Designing a nanobody against a phage head-tail connector protein

The target is a phage gp6-like head-tail connector protein from the Rhizobium/Agrobacterium group; the sequence used may cover just one domain.

Target sequence: MLVPKRIVAPAASILTLSEIKEHLRIEEDDDAENDLLQALIAVAETYLDGYSGVLGRCMITQTWRYSLYGWPSCRLDLPFPDVSSVIVRYRDDDDVEQILPESQYQVLEGACGSFVRWFDSFSGPSLYDRGDAVQVDMVCGYGDTAAEVPANIIHAAKLMIGAWYENRENIVISNLISQLPISVSAQALLATVRRVGV

Starting nanobody (VHH), 115 residues: QVQLVESGGALVQPGGSLRLSCAASGFRFSLSFLRWYRQAPGKEREWVAGMLIALDLTSYEDSVKGRFTISRDDARNTVYLQMNSLKPEDTAVYYCNVRRRPEYWGQGTQVTVSS

The two are predicted to dock like this:
């Protein structure tokens, strides 16, 4: 199995400058720190969202590609919960791309995430010998806008940005997310939405 | 409000052609996987074709491959199903579908292939 790759990014951010200025009690027309605030929003999104995020799920609608060496012997477990749609592509014996009809499988929700169930009539087509012979594109996320993201995720993001903003002189700007402080309150909010087993 | 509106269903002779339309609103069309289903009298609803809009990827049920073509008009937020070489077994109500959690369906449009 290959590491999932994001193919289509979210079209919107989980927070606007106006929303974070309101949270931080910064005047709307005070633009002195807009670049910093945008960077902090981006850091919060990187920390929470997608395959590398701590939630183990996607926030705003986005598309990820999961590549496999061959057909799984059983169901195919997906790296995310709440996958709304899946398209399955494969390389046949002649290395020609084929698209598996959606009638051959269904996407279901399991205890640890979404999975692809093959119908009993399914017989995995022969595959070309390559590391990405099967490619699965997944549409993931709560919805198209921040309004559809659970409020506890949004509030946790505001708490994290607030803590980082209050300590902004001590933050190394090019730093890894794992070095940023995360409050106990933010961790508690996130625990309610994390993917089971992450 | 998610809304899907199908149109274009008609009575046609075998071997004829027909183009169905599905106008979409209430969600971001460009990020969607839009599908056509059909339901013949006395049968369960079956998947016909689908399109992942962002990647321009199309998929077809084996019984319609080469005869049916799914396409889109992004300016009108509309998906089409061009049906060629129609057969009596293609007679059904055709539905447009999107899965946004929950799943949404259009009202359906009747296609009848009869000599």
């Amino acid at each position: 199995m290959l590491v999932p790759k994001r193919i289509v990014a979210p079209a919107a951010s989980i927070l606007t400058l106006s929303e974070i200025k309101e949270h931080l009690r910064i005047e709307e027309d005070d633009d002195a720190e807009n670049d910093l605030l945008q960077a902090l929003i981006a850091v919060a999104e990187t920390y929470l969202d997608g395959y590398s995020g701590v939630l183990g799920r996607c926030m705003i609608t986005q598309t990820w590609r999961y590549s496999l060496y061959g057909w799984p012997s059983c169901r195919l477990d997906l790296p995310f919960p709440d996958v709304s749609s899946v398209i399955v592509r494969y390389r046949d014996d002649d290395d020609v791309e084929q698209i598996l009809p959606e009638s051959q499988y269904q996407v279901l929700e399991g205890a640890c995430g979404s999975f692809v169930r093959w119908f009993d009539s399914f017989s995995g087509p022969s595959l070309y010998d390559r590391g990405d012979a099967v490619q699965v594109d997944m549409v993931c996320g709560y919805g198209d806008t921040a309004a559809e993201v659970p409020a506890n995720i949004i509030h946790a993001a505001k708490l994290m940005i607030g803590a980082w903003y209050e300590n902004r002189e001590n933050i190394v700007i090019s730093n890894l997310i794992s070095q940023l402080p995360i409050s106990v309150s933010a961790q508690a909010l996130l625990a309610t939405v994390r993917r089971v087993g992450v | 409000q998610v809304q899907l509106v199908e149109s274009g269903g008609a009575l046609v002779q075998p071997g004829g052609s027909l183009r169905l339309s599905c106008a979409a609103s209430g969600f971001r069309f460009s990020l969607s996987f839009l599908r056509w289903y059909r339901q013949a009298p006395g049968k369960e609803r079956e998947w016909v074709a689908g399109m992942l809009i962002a990647l321009d990827l199309t998929s077809y049920e084996d019984s319609v491959k080469g005869r049916f073509t799914i396409s889109r008009d992004d300016a009108r937020n509309t998906v089409y199903l061009q049906m060629n070489s129609l057969k009596p077994e293609d007679t059904a109500v055709y539905y447009c579908n999107v899965r946004r959690r929950p799943e949404y369906w259009g009202q359906g449009t009747q296609v009848t292939v009869s000599s």

Numbering runs sequentially along each chain and follows no antibody scheme. The site includes strands bearing the target's Ile7, Val8, Ser85, Ile87 and Arg89, loops bearing Ala11, Asp82 and Asp144, and a helical stretch with Glu102 and Ser103. The starting nanobody meets it with all three binding loops (CDR1, CDR2 and CDR3) and part of its framework.

All structures and effects on binding described here are computed, and none has been tested experimentally. Each trial makes one or more swaps in the nanobody and is ranked against the parent sequence, meaning the best design up to that point.

Trial 1. With p.Arg100Lys in CDR3, the design ranks higher. Both the old arginine and the new lysine form a salt bridge with the target's Asp144, so the charge pairing survives. Elsewhere, the binder's Trp47 stops packing against target Ser103, and its Ser59 loses a hydrogen bond to the backbone of target Leu100. These contacts do not explain the gain. Lys100 is carried forward.

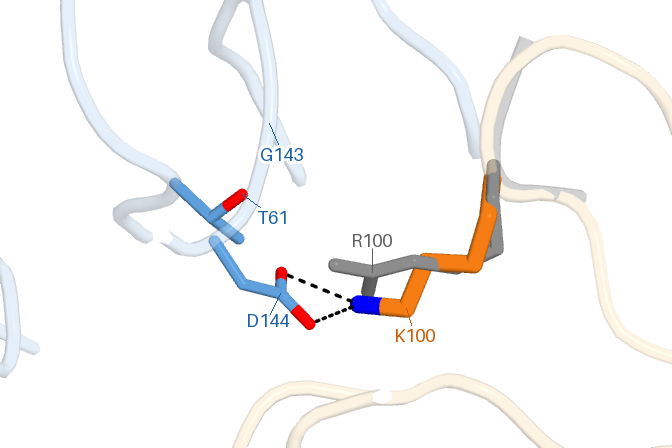
The p.Arg100Lys swap near target Thr61, Gly143 and Asp144, with the old side chain in gray, the new one in orange and target residues in blue. Throughout, dashed lines are the polar contacts of just the one model drawn; only those that persist from model to model count as bonds in the text.

Trial 2. The CDR1 swap p.Phe33Val ranks higher than the parent sequence. Phenylalanine lies against the target's Ser85 and Ile87, whereas valine reaches only Ser85. The binder's Leu52 now covers Ile87, and its Leu57 moves from Ile87 to target Ile99. Hydrogen bonds from binder Trp47 to target Glu102 and from binder Arg101 to the target's Gly141 backbone disappear. Removing the ring may give the neighboring leucines room to settle on the strands. Val33 joins the parent sequence.

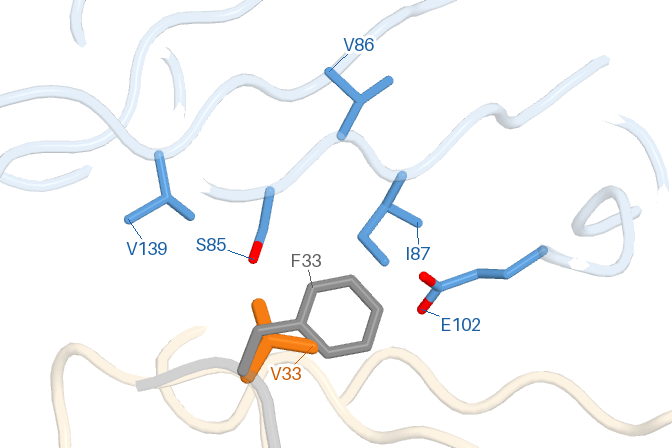
The p.Phe33Val swap among target Ser85, Val86, Ile87, Glu102 and Val139.

Trial 3. Making p.Pro102Arg in CDR3 leaves the rank about the same. Neither side chain has a lasting contact with the target. Next door, the binder's Arg101 gives up its packing and salt bridge with target Asp82 and rests on Tyr142 instead, a hint that this bridge is dispensable. The parent sequence keeps Pro102.

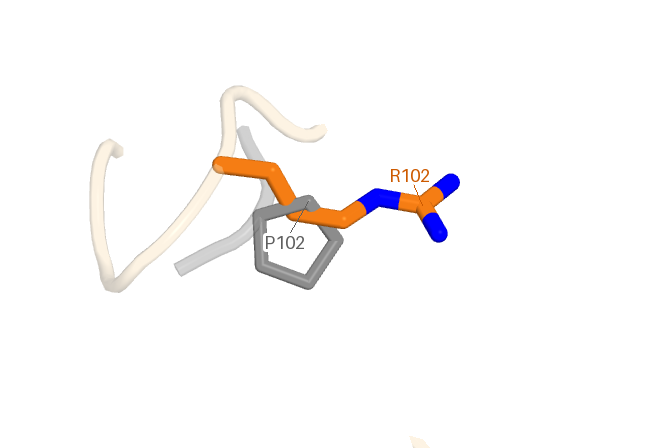
The p.Pro102Arg swap, with no target residue near enough to be drawn.

Trial 4. The pair p.Phe27Asp + p.Leu55His ranks far lower. In CDR1, Phe27 only grazes the target's Asp144, and aspartate finds no stable partner. In CDR2, Leu55 sits on the hydrophobic Ile7 and Val8 of the target, while histidine leaves them to pack against and hydrogen bond with Arg89. The binder also loses the Arg28 backbone hydrogen bond to Asp144, and its Val33 shifts from Ser85 to Ile87, which Leu52 vacates. Uncovering the hydrophobic patch or putting negative charge near Asp144 could each be costly, but the swaps cannot be separated. Both are dropped.

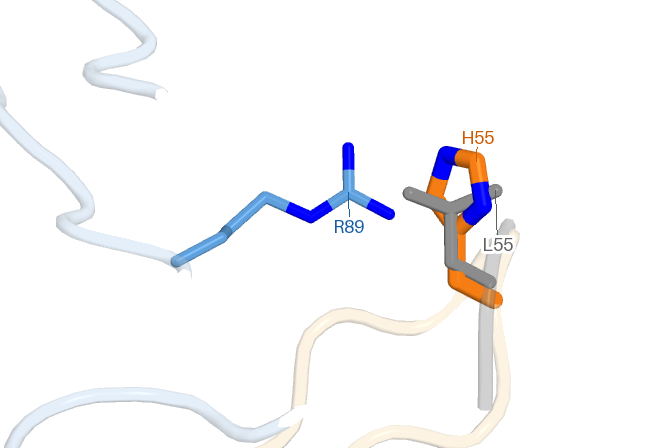
The p.Leu55His swap beside target Arg89, with the old binder laid onto the new pose.

Trial 5. Together, p.Leu31Arg + p.Thr58Lys rank higher. Leu31 in CDR1 rests on the target's Thr61; the longer arginine lies along Val8 and Ala11 and hydrogen bonds to the backbone of Ala9. Position 58 in CDR2 merely brushes target Ile99, before and after. The visible change is at position 31, but neither swap is tested alone, so the gain belongs to the pair. Both enter the parent sequence.

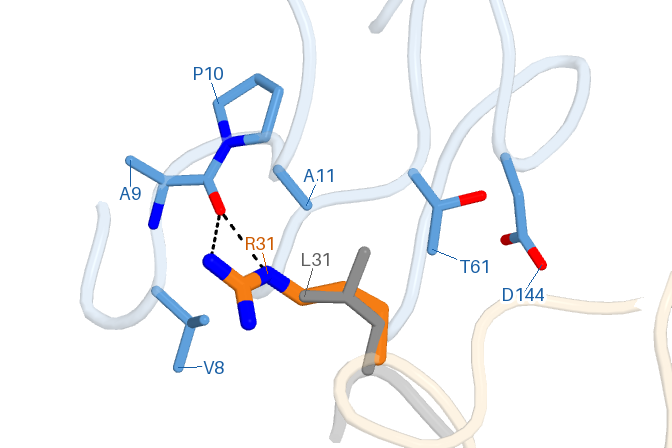
The p.Leu31Arg swap with target Val8, Ala9, Pro10, Ala11, Thr61 and Asp144.

Trial 6. Combining p.Ala54Tyr + p.Ser59Leu in CDR2 gives a design that ranks far lower. In the parent sequence, Ala54 fits against the target's Val8 and Ser59 against its Ile99. The variant has no reliably modeled pose, so its contacts cannot be read. Both swaps add bulk where a small residue already touches the target, making crowding a plausible cause, though either could be responsible. Neither is kept.

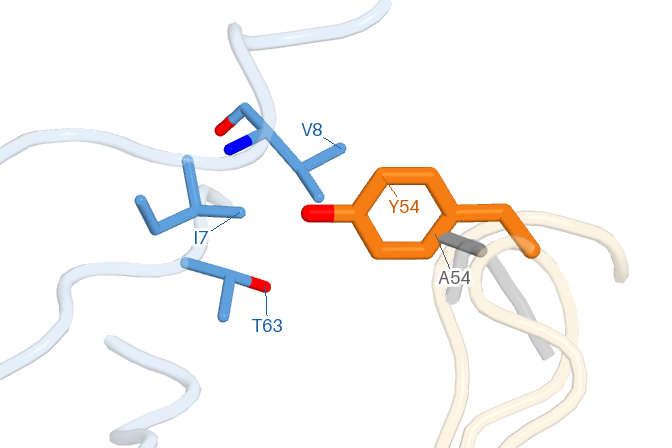
The p.Ala54Tyr swap near target Ile7, Val8 and Thr63, with the variant laid onto the earlier design's pose.

Trial 7. Next, p.Arg35Tyr in CDR1 ranks lower. Arginine hydrogen bonds to the target's Ser85 and both packs against and forms a salt bridge with Glu102. Tyrosine keeps the packing and hydrogen bonds to both residues, but has no positive charge. New packing of binder Leu52, Leu57 and Arg99 on target Val139, Ile87 and Ser84, respectively, does not compensate. The likely lesson is that Glu102 prefers a charged partner here. Arg35 stays.

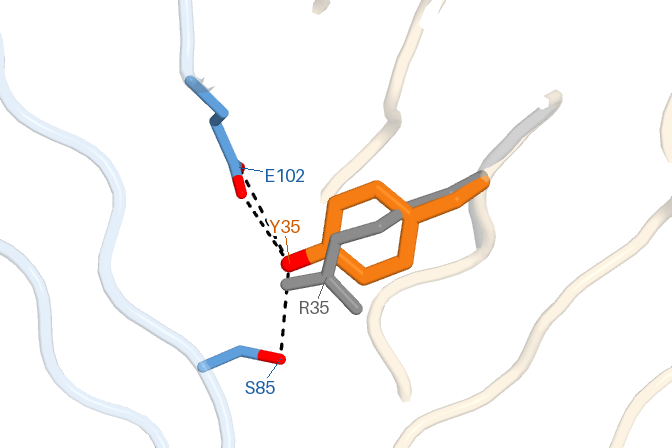
The p.Arg35Tyr swap facing target Ser85 and Glu102.

Trial 8. The rank is essentially unchanged by p.Arg31Gln. Glutamine preserves the hydrogen bond to the target's Ala9 backbone but gives up arginine's packing on Val8 and Ala11. A neutral amide can donate that bond, and neither the charge nor the packing appears essential. The parent sequence retains Arg31.

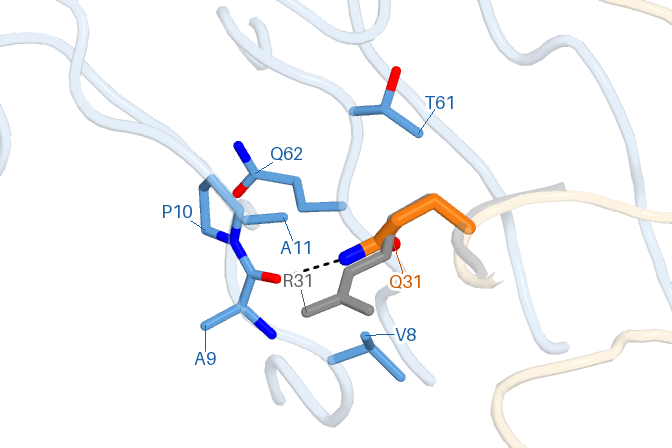
The p.Arg31Gln swap with target Val8, Ala9, Pro10, Ala11, Thr61 and Gln62.

Trial 9. At the same position, p.Arg31Lys ranks lower. Like arginine, lysine is positive, lies along the target's Val8 and Ala11, and hydrogen bonds to the Ala9 backbone. The contacts offer no reason for the drop, which shows that a conservative swap need not be neutral. It is discarded.

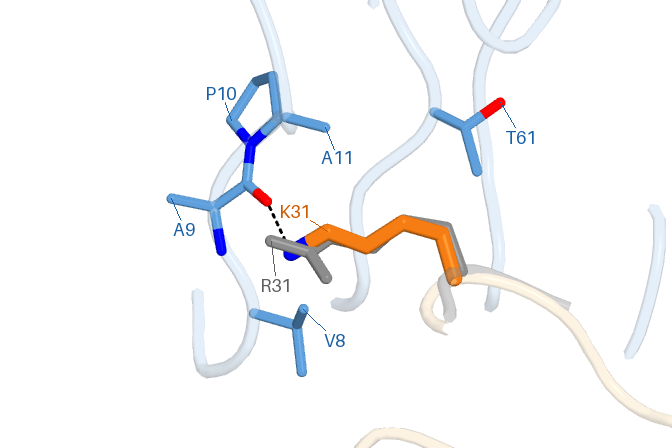
The p.Arg31Lys swap with target Val8, Ala9, Pro10, Ala11 and Thr61.

Trial 10. A design carrying p.Val33Leu + p.Arg99Pro ranks lower. Leucine extends position 33 from the target's Ser85 to Ile87 as well. In CDR3, proline trades the Arg99 salt bridge with target Glu102 for packing on Ser85. The binder's Arg35 also loses its hydrogen bond to Ser85 and its packing on Glu102, and Arg101 loses its bridge to Asp82. Disruption around Glu102 is a reasonable suspect, but added bulk at 33 may contribute. The parent sequence stands.

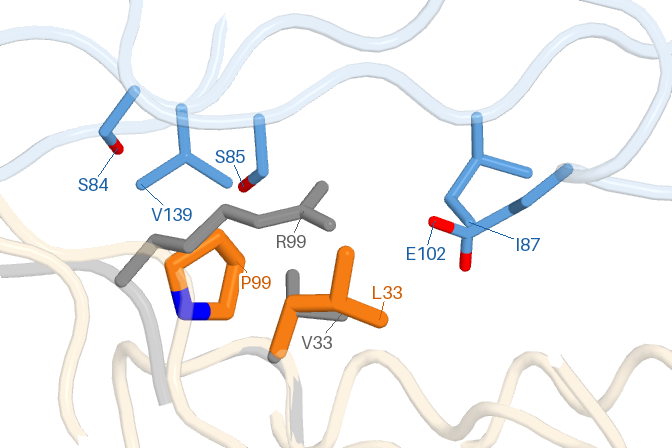
The p.Val33Leu + p.Arg99Pro swaps near target Ser84, Ser85, Ile87, Glu102 and Val139.

Trial 11. With p.Arg101Phe in CDR3, the design ranks about level with the parent sequence. Arginine packs against the target's Asp82 and Ser84 and forms a salt bridge with Asp82. The ring cannot pair charges, but covers both residues and Val83 too. As in trial 3, the bridge seems optional. Arg101 is retained.

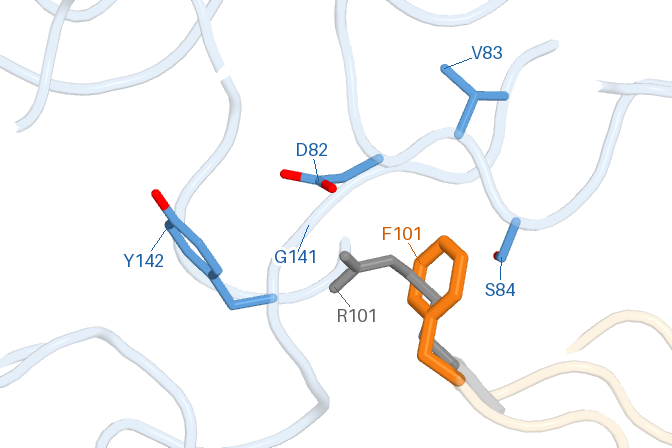
The p.Arg101Phe swap beside target Asp82, Val83, Ser84, Gly141 and Tyr142.

Trial 12. A lower rank follows from p.Arg31Glu + p.Arg35Tyr. Glutamate loses arginine's packing and its hydrogen bond to the target's Ala9 backbone, only skimming Ala11, Thr61 and Val139. Tyr35 again replaces the Glu102 salt bridge with a hydrogen bond. The binder's Arg99 gains packing and a backbone hydrogen bond with target Ser84, while Leu55 comes off Val8. Since Tyr35 alone already ranks lower, the effect of Glu31 is unclear. Neither swap is adopted.

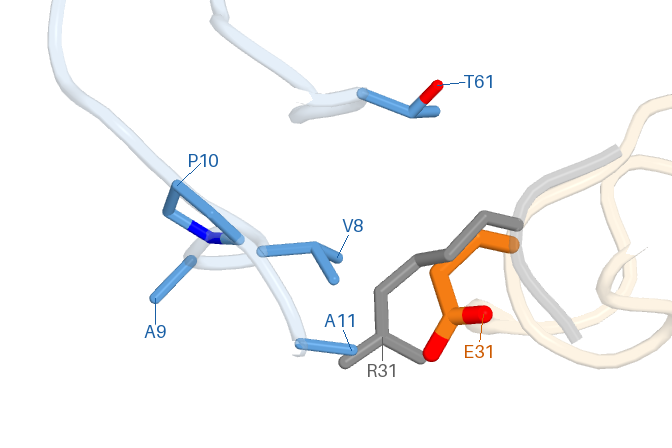
The p.Arg31Glu swap with target Val8, Ala9, Pro10, Ala11 and Thr61.

Trial 13. On its own, p.Arg99Leu ranks far lower. Leucine cannot replace arginine's salt bridge with the target's Glu102, and the model yields no trustworthy pose. This isolates position 99 as important and suggests that its charge matters. The proline-containing design of trial 10 also lacks the bridge yet falls less, so shape or loop conformation may matter too. Arg99 remains.

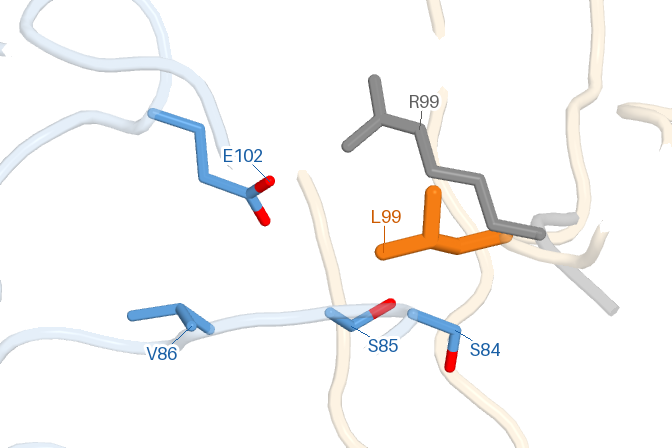
The p.Arg99Leu swap near target Ser84, Ser85, Val86 and Glu102, with the variant laid onto the earlier design's pose.

Trial 14. Introducing p.Arg101Asn makes little difference to the rank. Asparagine exchanges the salt bridge with the target's Asp82 for a hydrogen bond to its backbone and still touches Ser84, which the binder's Arg99 now also contacts. Charged, aromatic and neutral polar side chains thus fare alike here. The parent sequence is unchanged.

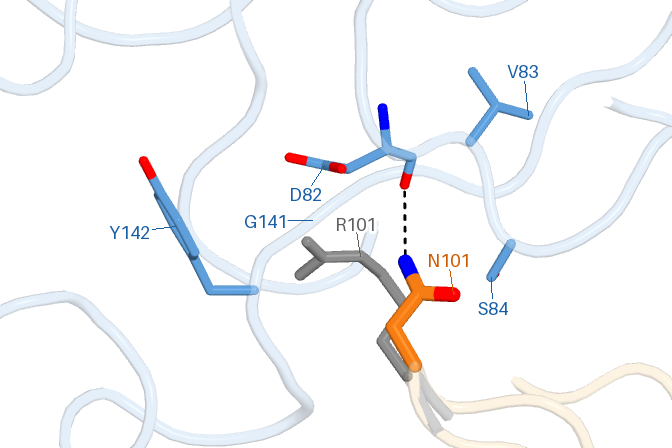
The p.Arg101Asn swap beside target Asp82, Val83, Ser84, Gly141 and Tyr142.

Trial 15. In CDR2, p.Leu57Phe ranks about the same. Leucine leans on the target's Arg89, and phenylalanine keeps that contact while reaching Ile99. There seems to be room for a ring, but the wider coverage brings no predicted benefit. Leu57 stays.

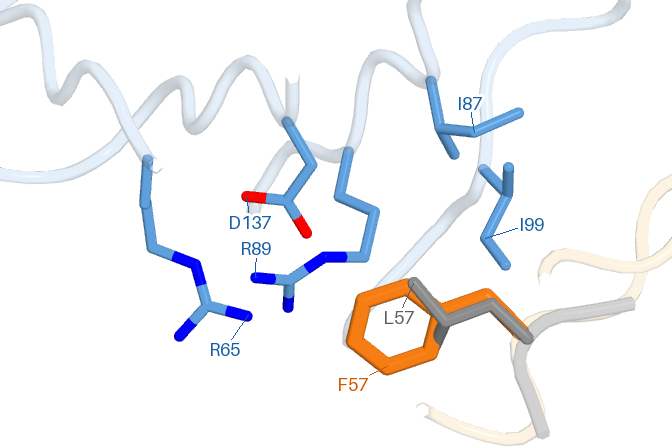
The p.Leu57Phe swap among target Arg65, Ile87, Arg89, Ile99 and Asp137.

Trial 16. The swap p.Arg31Tyr roughly ties with the parent sequence. Tyrosine reproduces arginine's packing on the target's Val8 and Ala11 and its hydrogen bond to the Ala9 backbone, adding Pro10 and Thr61. Again, touching more of the target does not raise the rank, and the swap is not kept.

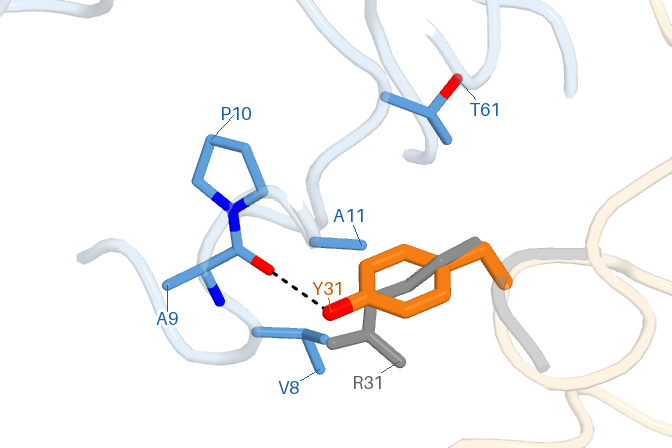
The p.Arg31Tyr swap with target Val8, Ala9, Pro10, Ala11 and Thr61.

Trial 17. No real change in rank comes from p.Arg28Tyr in CDR1. Both residues pack against the target's Ala11 and Asp144, and tyrosine also reaches Thr145. The hydrogen bond to Asp144 persists, probably because it uses the binder's backbone, which both residues supply. Arg28 is retained.

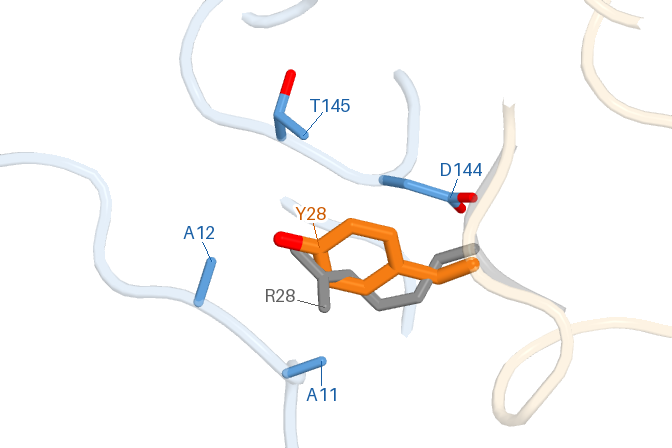
The p.Arg28Tyr swap beside target Ala11, Ala12, Asp144 and Thr145.

Trial 18. With p.Arg31Ser, the rank holds about steady. Serine gives up arginine's contacts with the target's Val8, Ala9 and Ala11 and hydrogen bonds to Asp144 instead. Even the bond to the Ala9 backbone therefore appears replaceable. The parent sequence keeps Arg31.

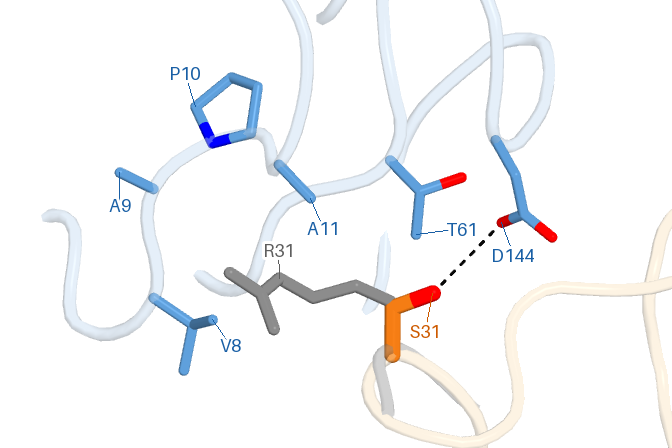
The p.Arg31Ser swap with target Val8, Ala9, Pro10, Ala11, Thr61 and Asp144.

The best design overall comes from trial 5 and carries p.Leu31Arg + p.Phe33Val + p.Thr58Lys + p.Arg100Lys. It ranks far higher than the starting nanobody, and its interface is predicted with confidence.

Final sequence: QVQLVESGGALVQPGGSLRLSCAASGFRFSRSVLRWYRQAPGKEREWVAGMLIALDLKSYEDSVKGRFTISRDDARNTVYLQMNSLKPEDTAVYYCNVRKRPEYWGQGTQVTVSS

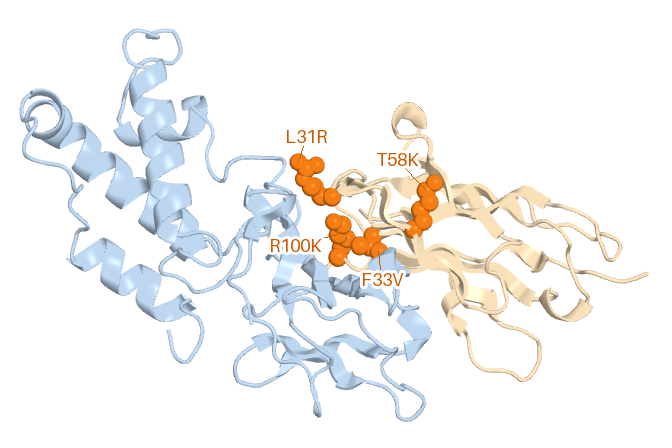
The whole final complex, with the target in pale blue, the binder in pale orange and side chains that differ from the start as orange spheres.

The predictions favor, most clearly, arginines at binder positions 35 and 99, both paired with the target's Glu102, with framework Trp47 packed against that same residue. They prefer lysine to arginine at 100, opposite Asp144, and compact valine to phenylalanine at 33, over Ser85, with Leu52 covering Ile87. On the weaker evidence of paired swaps, they favor keeping Phe27, a hydrophobic Leu55 on the target's Ile7 and Val8, and small residues at 54 and 59. Arg31 and Lys58 are favored as a pair.

Other binder positions are more forgiving in the models: 31 accepts glutamine, tyrosine or serine, 28 accepts tyrosine, 57 phenylalanine, 101 phenylalanine or asparagine, and 102 arginine, all without gain. The predictions argue against lysine at 31, against enlarging 54 and 59 together, against combining Asp27 with His55, and against removing either positive charge that faces Glu102.